# Shaping a minibinder against a BolA family regulator

The starting design was a helical minibinder of 92 residues, set with its second and third helices against a BolA family transcriptional regulator from a Marinimicrobia bacterium.

Target sequence: MLDQIEKQIRANLDVSHFEIRDDSEMHSGHSGNSSGGGHFTALIVSADFHGLPLLKRHRLVYHALGDLMGGSIHAFSMKTLTPDEIDSD

Starting design: MYTLEEAKEVSKKLLRKVRGKIDMPAKKDSLDELTRAGVKESNEAKTIKELREVVEDAVLLFKMTVGNAAPRLIRAAEKFTEEFFDEVEENN

Structure prediction before any mutation:
Amino acid sequence: MLDQIEKQIRANLDVSHFEIRDDSEMHSGHSGNSSGGGHFTALIVSADFHGLPLLKRHRLVYHALGDLMGGSIHAFSMKTLTPDEIDSD
Amino acid sequence: MYTLEEAKEVSKKLLRKVRGKIDMPAKKDSLDELTRAGVKESNEAKTIKELREVVEDAVLLFKMTVGNAAPRLIRAAEKFTEEFFDEVEENN
């Protein structure tokens, strides 16, 4: 699942650095997670974010995920940076 | 009926209200960042159309961040956004 998420994002964005983890077990109550969908947290660094305010950056990632959202992905949290922003933050 | 500045104030209050109703400590940094961005980008919008896009994007990203944890809150925010901006655009 993590490989598919990264593959989908890289197919739509020029990604220079990508980290992702599956947080589903840590964030869902055992008895409350009946749908089996996952909670993911990612760090995404892309030059495609240059010139975009933060919400538009996040929207690009959401768009790239496509049909994975609402199916295999229940929740997706992200940090979206340009390569320049890694050095300063 | 609504000026751009009045619509901005309504938009910012909505985003802060949604943030305040979400109690998910593991997502705090993401939610706070989205809220700050939504407020900033609402202030920077130059048209009602741009403002609507900002608010719709922010609500969508709250939804994606929380998943199924707050379904009624998210649906209420989506409905309010649609109804508010439909009214503003219809009367402007």

Binder helix 2 ran from target H27 and S77 to target P53, L54 and L55, where binder E41 hydrogen-bonded to the backbone. Helix 3 formed salt bridges with target K56 and R59, covered target L55, H58, Y62 and M69, and made a backbone hydrogen bond with target F76.

All structures and outcomes here were predicted by a model, not observed in experiments. Each round made swaps in the binder's parent sequence, meaning the best design up to that point.

## Round 1

With A58→W/L61→R/G67→Y, predicted binding was far weaker, and the swaps were dropped. Binder L61 had rested against target L55 and H58, while A58 and G67 only grazed the surface. The variant could not be placed reliably. Crowding or a buried charge may have been responsible, but no swap was tested alone.

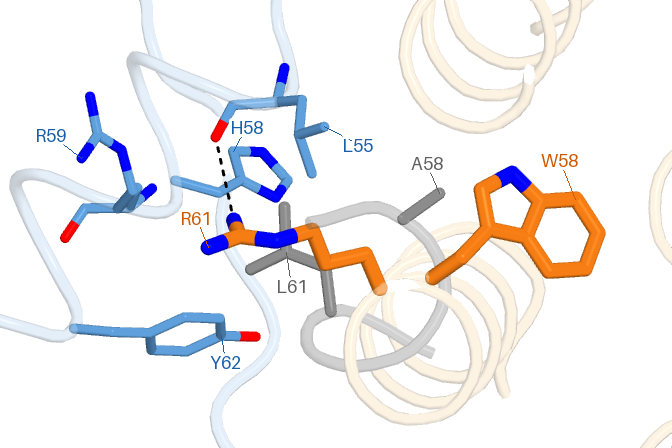
L61→R and A58→W near target L55, H58, R59 and Y62, with old side chains gray, new ones orange and target residues blue. The close-ups each come from a single predicted structure, whose polar contacts are dashed; only those that persist from model to model count as bonds in the text.

## Round 2

A37→W also made predicted binding much weaker and was discarded. The alanine, in helix 2, had fitted against target L54 and L55. No dependable arrangement emerged with tryptophan, suggesting too little room for its large ring.

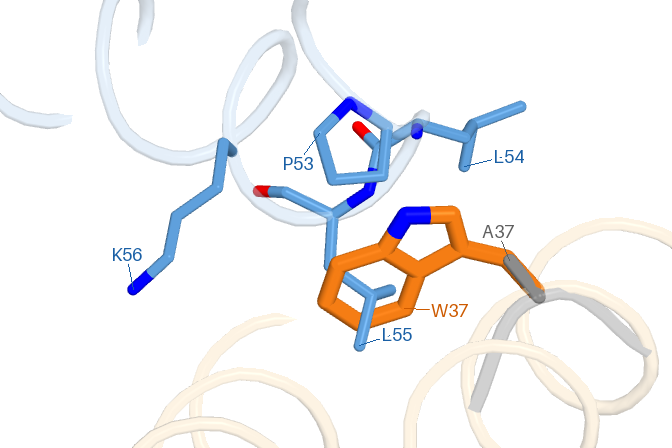
A37→W, overlaid on the earlier design's pose, beside target P53, L54, L55 and K56.

## Round 3

N68→D left predicted binding essentially unchanged, so the parent sequence stayed. This loop residue went from leaning on target H74 to hydrogen-bonding with it, apparently an even trade.

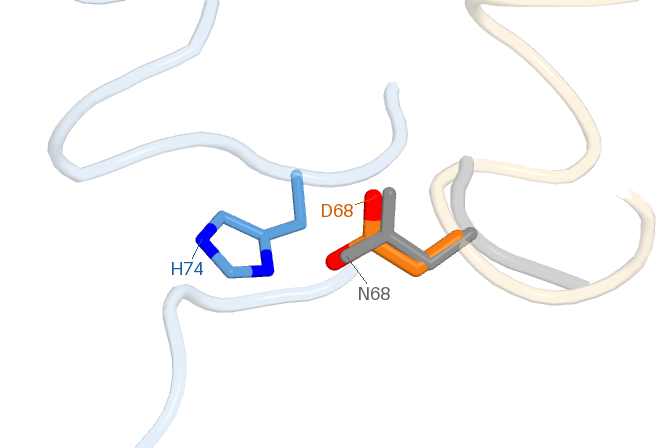
N68→D next to target H74.

## Round 4

Predicted binding became stronger with S30→F, which was carried forward. Serine, in helix 2, had scarcely reached target S77, whereas phenylalanine lay across target strand residues T41, S77, M78 and K79. Binder M64 also gained packing against target F76. The ring probably helped by burying surface that a small polar side chain had left open.

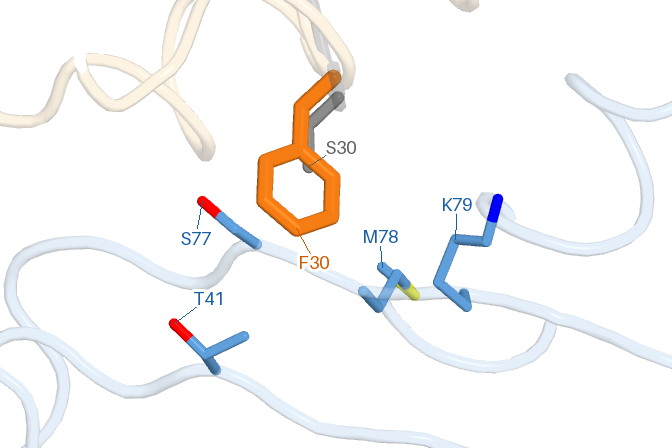
S30→F with target T41, S77, M78 and K79.

## Round 5

F30→M/D57→P gave far weaker predicted binding and was rejected. It removed both the ring over the target strands and the aspartate paired with target K56 and R59, and no trustworthy complex was obtained. Proline may have distorted helix 3, though its effect could not be separated from methionine's.

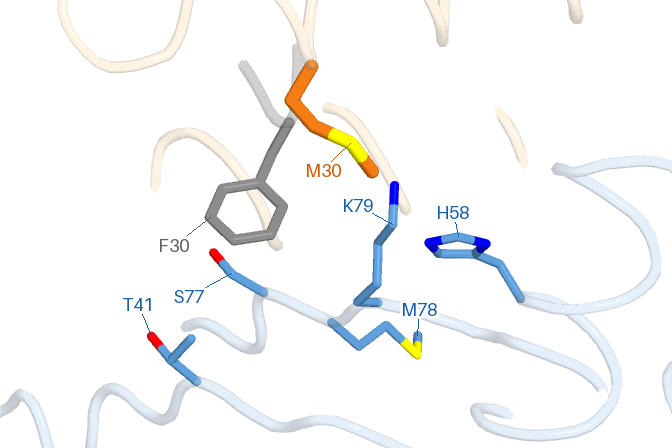
F30→M with target T41, H58, S77, M78 and K79.

## Round 6

N68→D, tried on the parent sequence containing F30, made predicted binding far weaker and was not kept. Here asparagine had both packed against and hydrogen-bonded to target H74, while aspartate only brushed target H39 and H74. Binder F30 also traded target T41 and K79 for H58. The contrast with round 3 suggested that the loop now had more to lose.

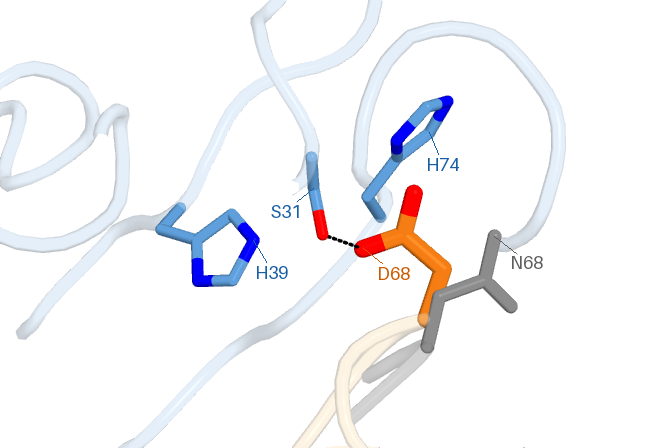
N68→D near target S31, H39 and H74.

## Round 7

L60→A weakened predicted binding, so leucine stayed. From helix 3 it had reached target R59 and Y62, but alanine held no lasting contact, and binder F30 lost target K79. A methyl group was probably too short to cover the arginine stem and tyrosine ring.

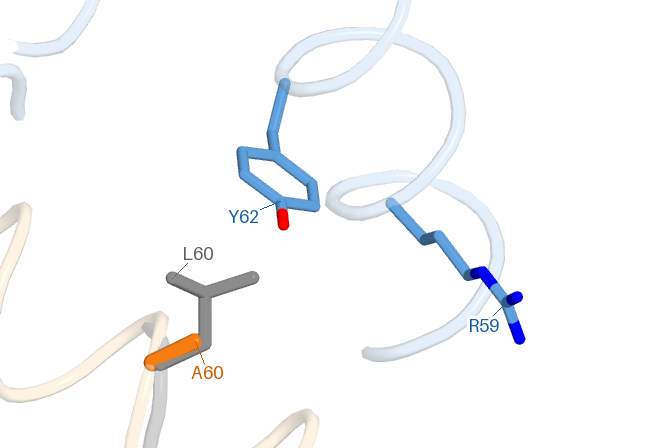
L60→A opposite target R59 and Y62.

## Round 8

Stronger predicted binding followed D29→P, and it joined the parent sequence. Neither residue at this helix 2 position consistently touched the target, and binder F30 lost its contact with target K79, so the contacts did not explain the gain. Proline may have restrained the local backbone in a useful shape.

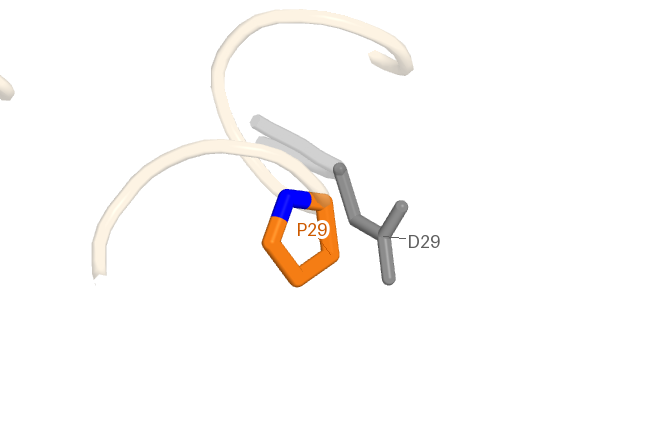
D29→P, with no target residue near enough to be drawn.

## Round 9

After M64→Y, predicted binding was weaker, and methionine was retained. Tyrosine preserved this helix 3 position's packing against target Y62 and M69 and its backbone bond to target F76, but lost the packing against target F76 and M78. Flexible methionine may have fitted this version of the interface better than a rigid ring.

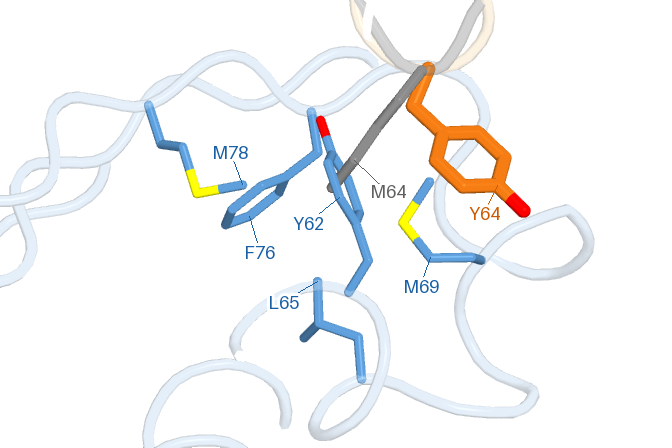
M64→Y among target Y62, L65, M69, F76 and M78.

## Round 10

L14→F/F30→S/M64→K sharply weakened predicted binding and was set aside. Binder position 14, in helix 1, remained off the interface. Serine gave up nearly all of the ring's strand contact, while lysine kept target Y62 and M69 but lost F76 and M78, backbone bond included. Either interface swap could have been costly.

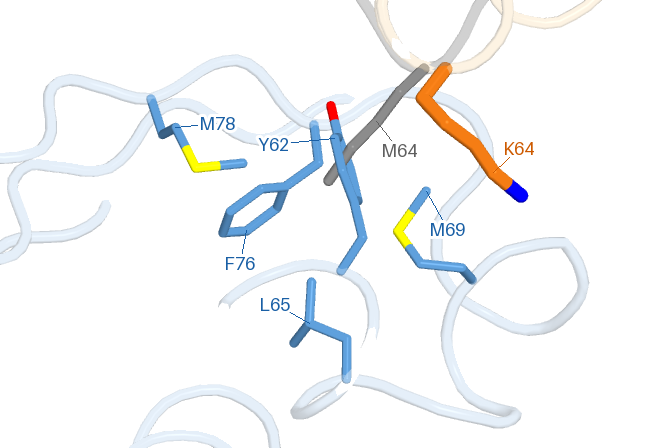
M64→K among target Y62, L65, M69, F76 and M78.

## Round 11

Predicted binding was much weaker with F30→S/L61→Y, leaving the parent sequence in place. Tyrosine still met target L55 and H58, but serine let go of the strands. Binder L60 also lost target R59, and binder M64 lost target M78. Given round 4, removing F30 probably contributed, though the bulkier tyrosine may have displaced its neighbors.

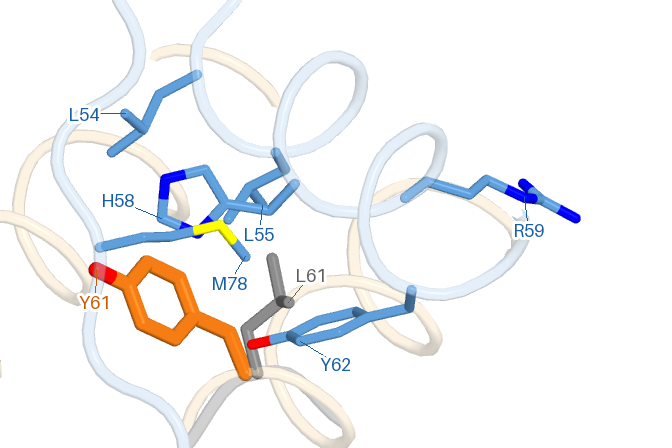
L61→Y with target L54, L55, H58, R59, Y62 and M78.

## Round 12

A26→F/A37→F produced far weaker predicted binding and went no further. Binder F26 reached target D23, but F37 kept only target L54, losing L55, and the salt bridge from binder E53 to target K56 disappeared. As in round 2, a ring at position 37 may have wedged the surfaces apart, although it was not isolated here.

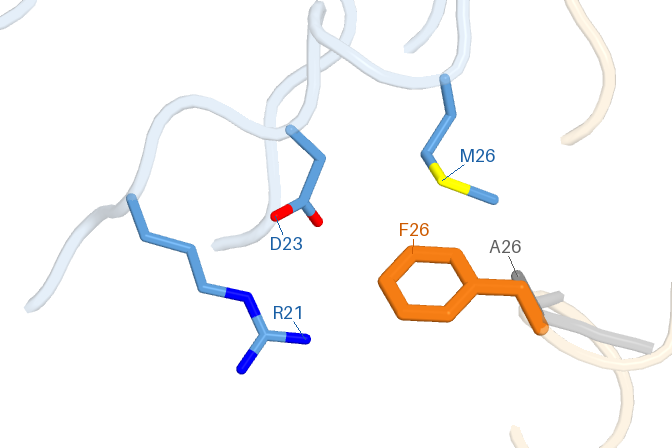
A26→F near target R21, D23 and M26.

## Round 13

T35→E/L61→A/N68→S strengthened predicted binding, and all three swaps were adopted. Binder position 35 had no persistent contact before or after. Alanine 61 met target Y62 instead of L55 and H58, while binder A58 settled against target L55. Serine hydrogen-bonded to target H74, which asparagine had no longer held steadily.

Some packing was lost, including that of binder M64 against target F76. The smaller residue at 61 may have let helix 3 reseat, or serine may have secured the loop, but the gain belonged to the combination.

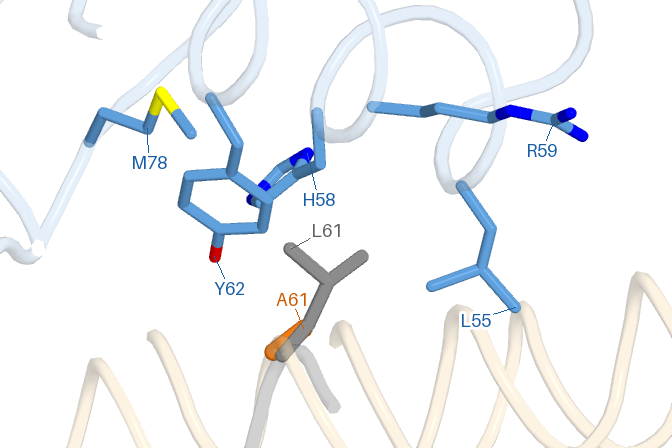
L61→A with target L55, H58, R59, Y62 and M78.

## Round 14

With L60→F/M64→F/G67→Q, predicted binding became far weaker, and none was kept. Binder F60 still touched target Y62, whereas F64 lost it. Glutamine added hydrogen bonds to target H27 and H39, which did not rescue the set. Two new rings may have fitted poorly together, or the loop may have needed glycine's flexibility.

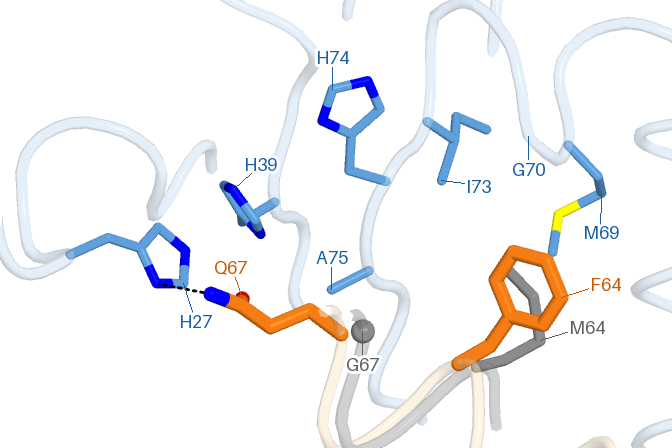
M64→F and G67→Q with target H27, H39, M69, G70, I73, H74 and A75.

## Round 15

D57→N made no appreciable difference to predicted binding, and aspartate remained. Asparagine still lay against target R59 without the salt bridge, and binder E53 lost its pairing with target K56. These charge pairs seemed to add little net benefit here, perhaps because water competed for them.

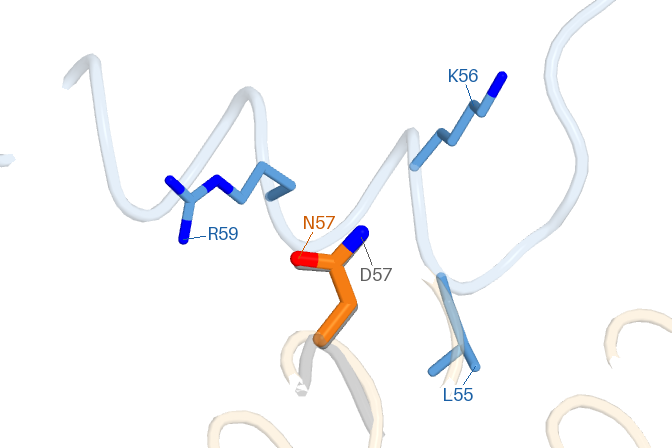
D57→N beside target L55, K56 and R59.

## Round 16

Far weaker predicted binding ruled out E33→M/A37→I/E41→A. Binder positions 33 and 37 still touched target L54, but alanine 41 lost the packing on target P53 and L55 and the hydrogen bonds to the target's L54 and L55 backbone. A carboxylate suits the exposed amides at the start of a helix, so this loss was a plausible cause, alongside added bulk at 37.

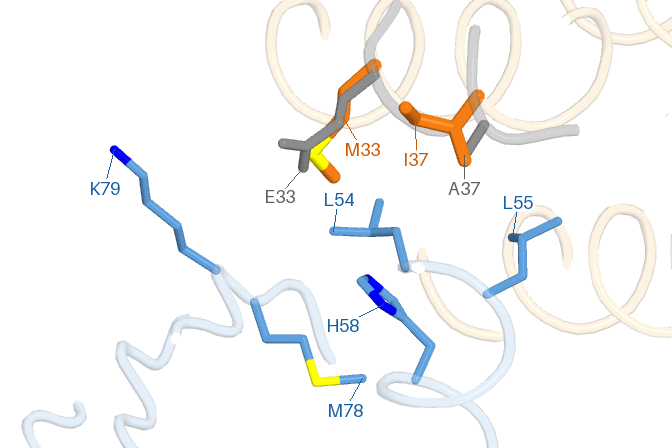
E33→M and A37→I with target L54, L55, H58, M78 and K79.

## Round 17

M64→Y/N92→Q gave stronger predicted binding and became the parent sequence. Tyrosine matched methionine's contacts with target Y62, M69 and the F76 backbone, and binder K27 gained a hydrogen bond to target H39. Binder position 92 stayed off the interface.

Unlike in round 9, methionine had no packing against target F76 or M78 left to surrender, which may explain the different result. A contribution from Q92 could not be excluded.

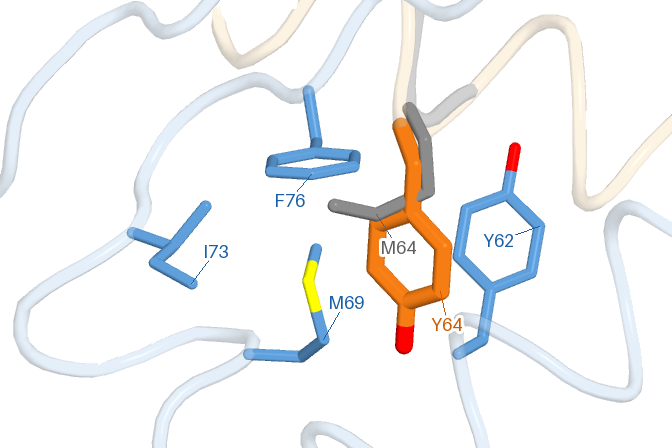
M64→Y with target Y62, M69, I73 and F76.

## Round 18

L34→N led to weaker predicted binding and was dropped. The helix 2 leucine had pressed against target H58, while asparagine only skimmed target L54 and H58. Binder A58 and A61 also lost their packing, and S68 its backbone bond to target H74, suggesting that leucine supported the wider interface.

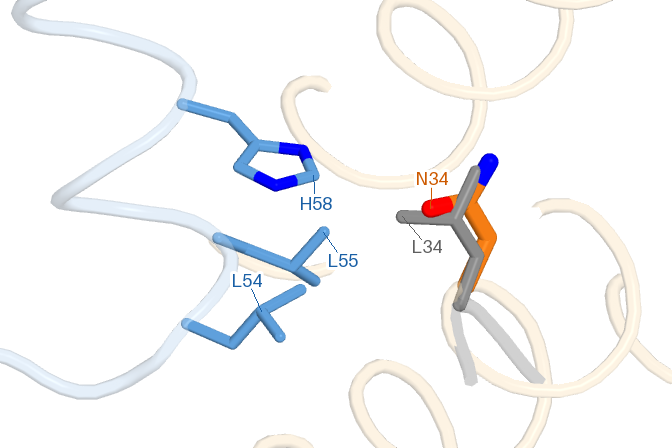
L34→N near target L54, L55 and H58.

## The resulting design

The best design came from round 17, with predicted binding far stronger than at the start and a confidently modelled interface. It carried D29→P/S30→F/T35→E/L61→A/M64→Y/N68→S/N92→Q.

Final sequence: MYTLEEAKEVSKKLLRKVRGKIDMPAKKPFLDELERAGVKESNEAKTIKELREVVEDAVLAFKYTVGSAAPRLIRAAEKFTEEFFDEVEENQ

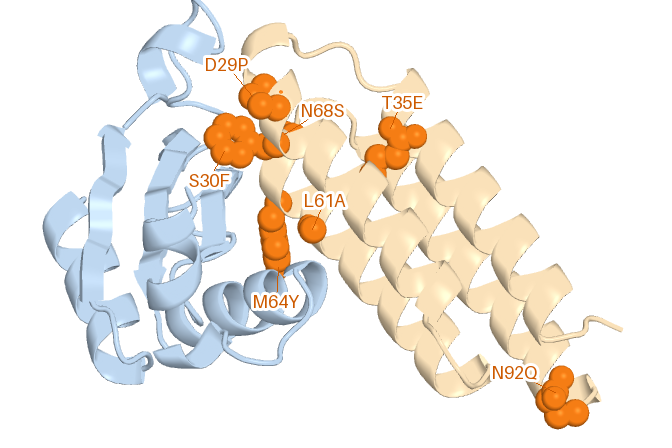
The whole final complex, with the target pale blue, the binder pale orange and side chains that differ from the start as orange spheres.

## What this target wants from a binder

On binder helix 2, the predictions favored phenylalanine at 30 over target T41, S77 and M78, leucine at 34 against target H58, and a small residue at 37 beside target L54 and L55. They also supported keeping binder E41 against the backbone of those leucines, though it was never changed alone. Proline at 29 helped without a direct contact.

On helix 3 and the following loop, they favored leucine at 60 against target Y62, and methionine or tyrosine at 64, depending on the surrounding sequence, against target Y62 and M69 with a backbone bond to target F76. Alanine at 61 and a serine at 68 that bonded to target H74 were favored as part of a combination. The charge at binder 57 appeared dispensable.

The predictions argued against bulk at binder 37, a small polar residue at 30 or 34, and trimming 60, while aspartate at 68 was neutral at best. Proline at 57, a positive charge at 61 or 64, and larger residues replacing G67 appeared only in combinations with far weaker predicted binding, so they remained suspects without individual proof.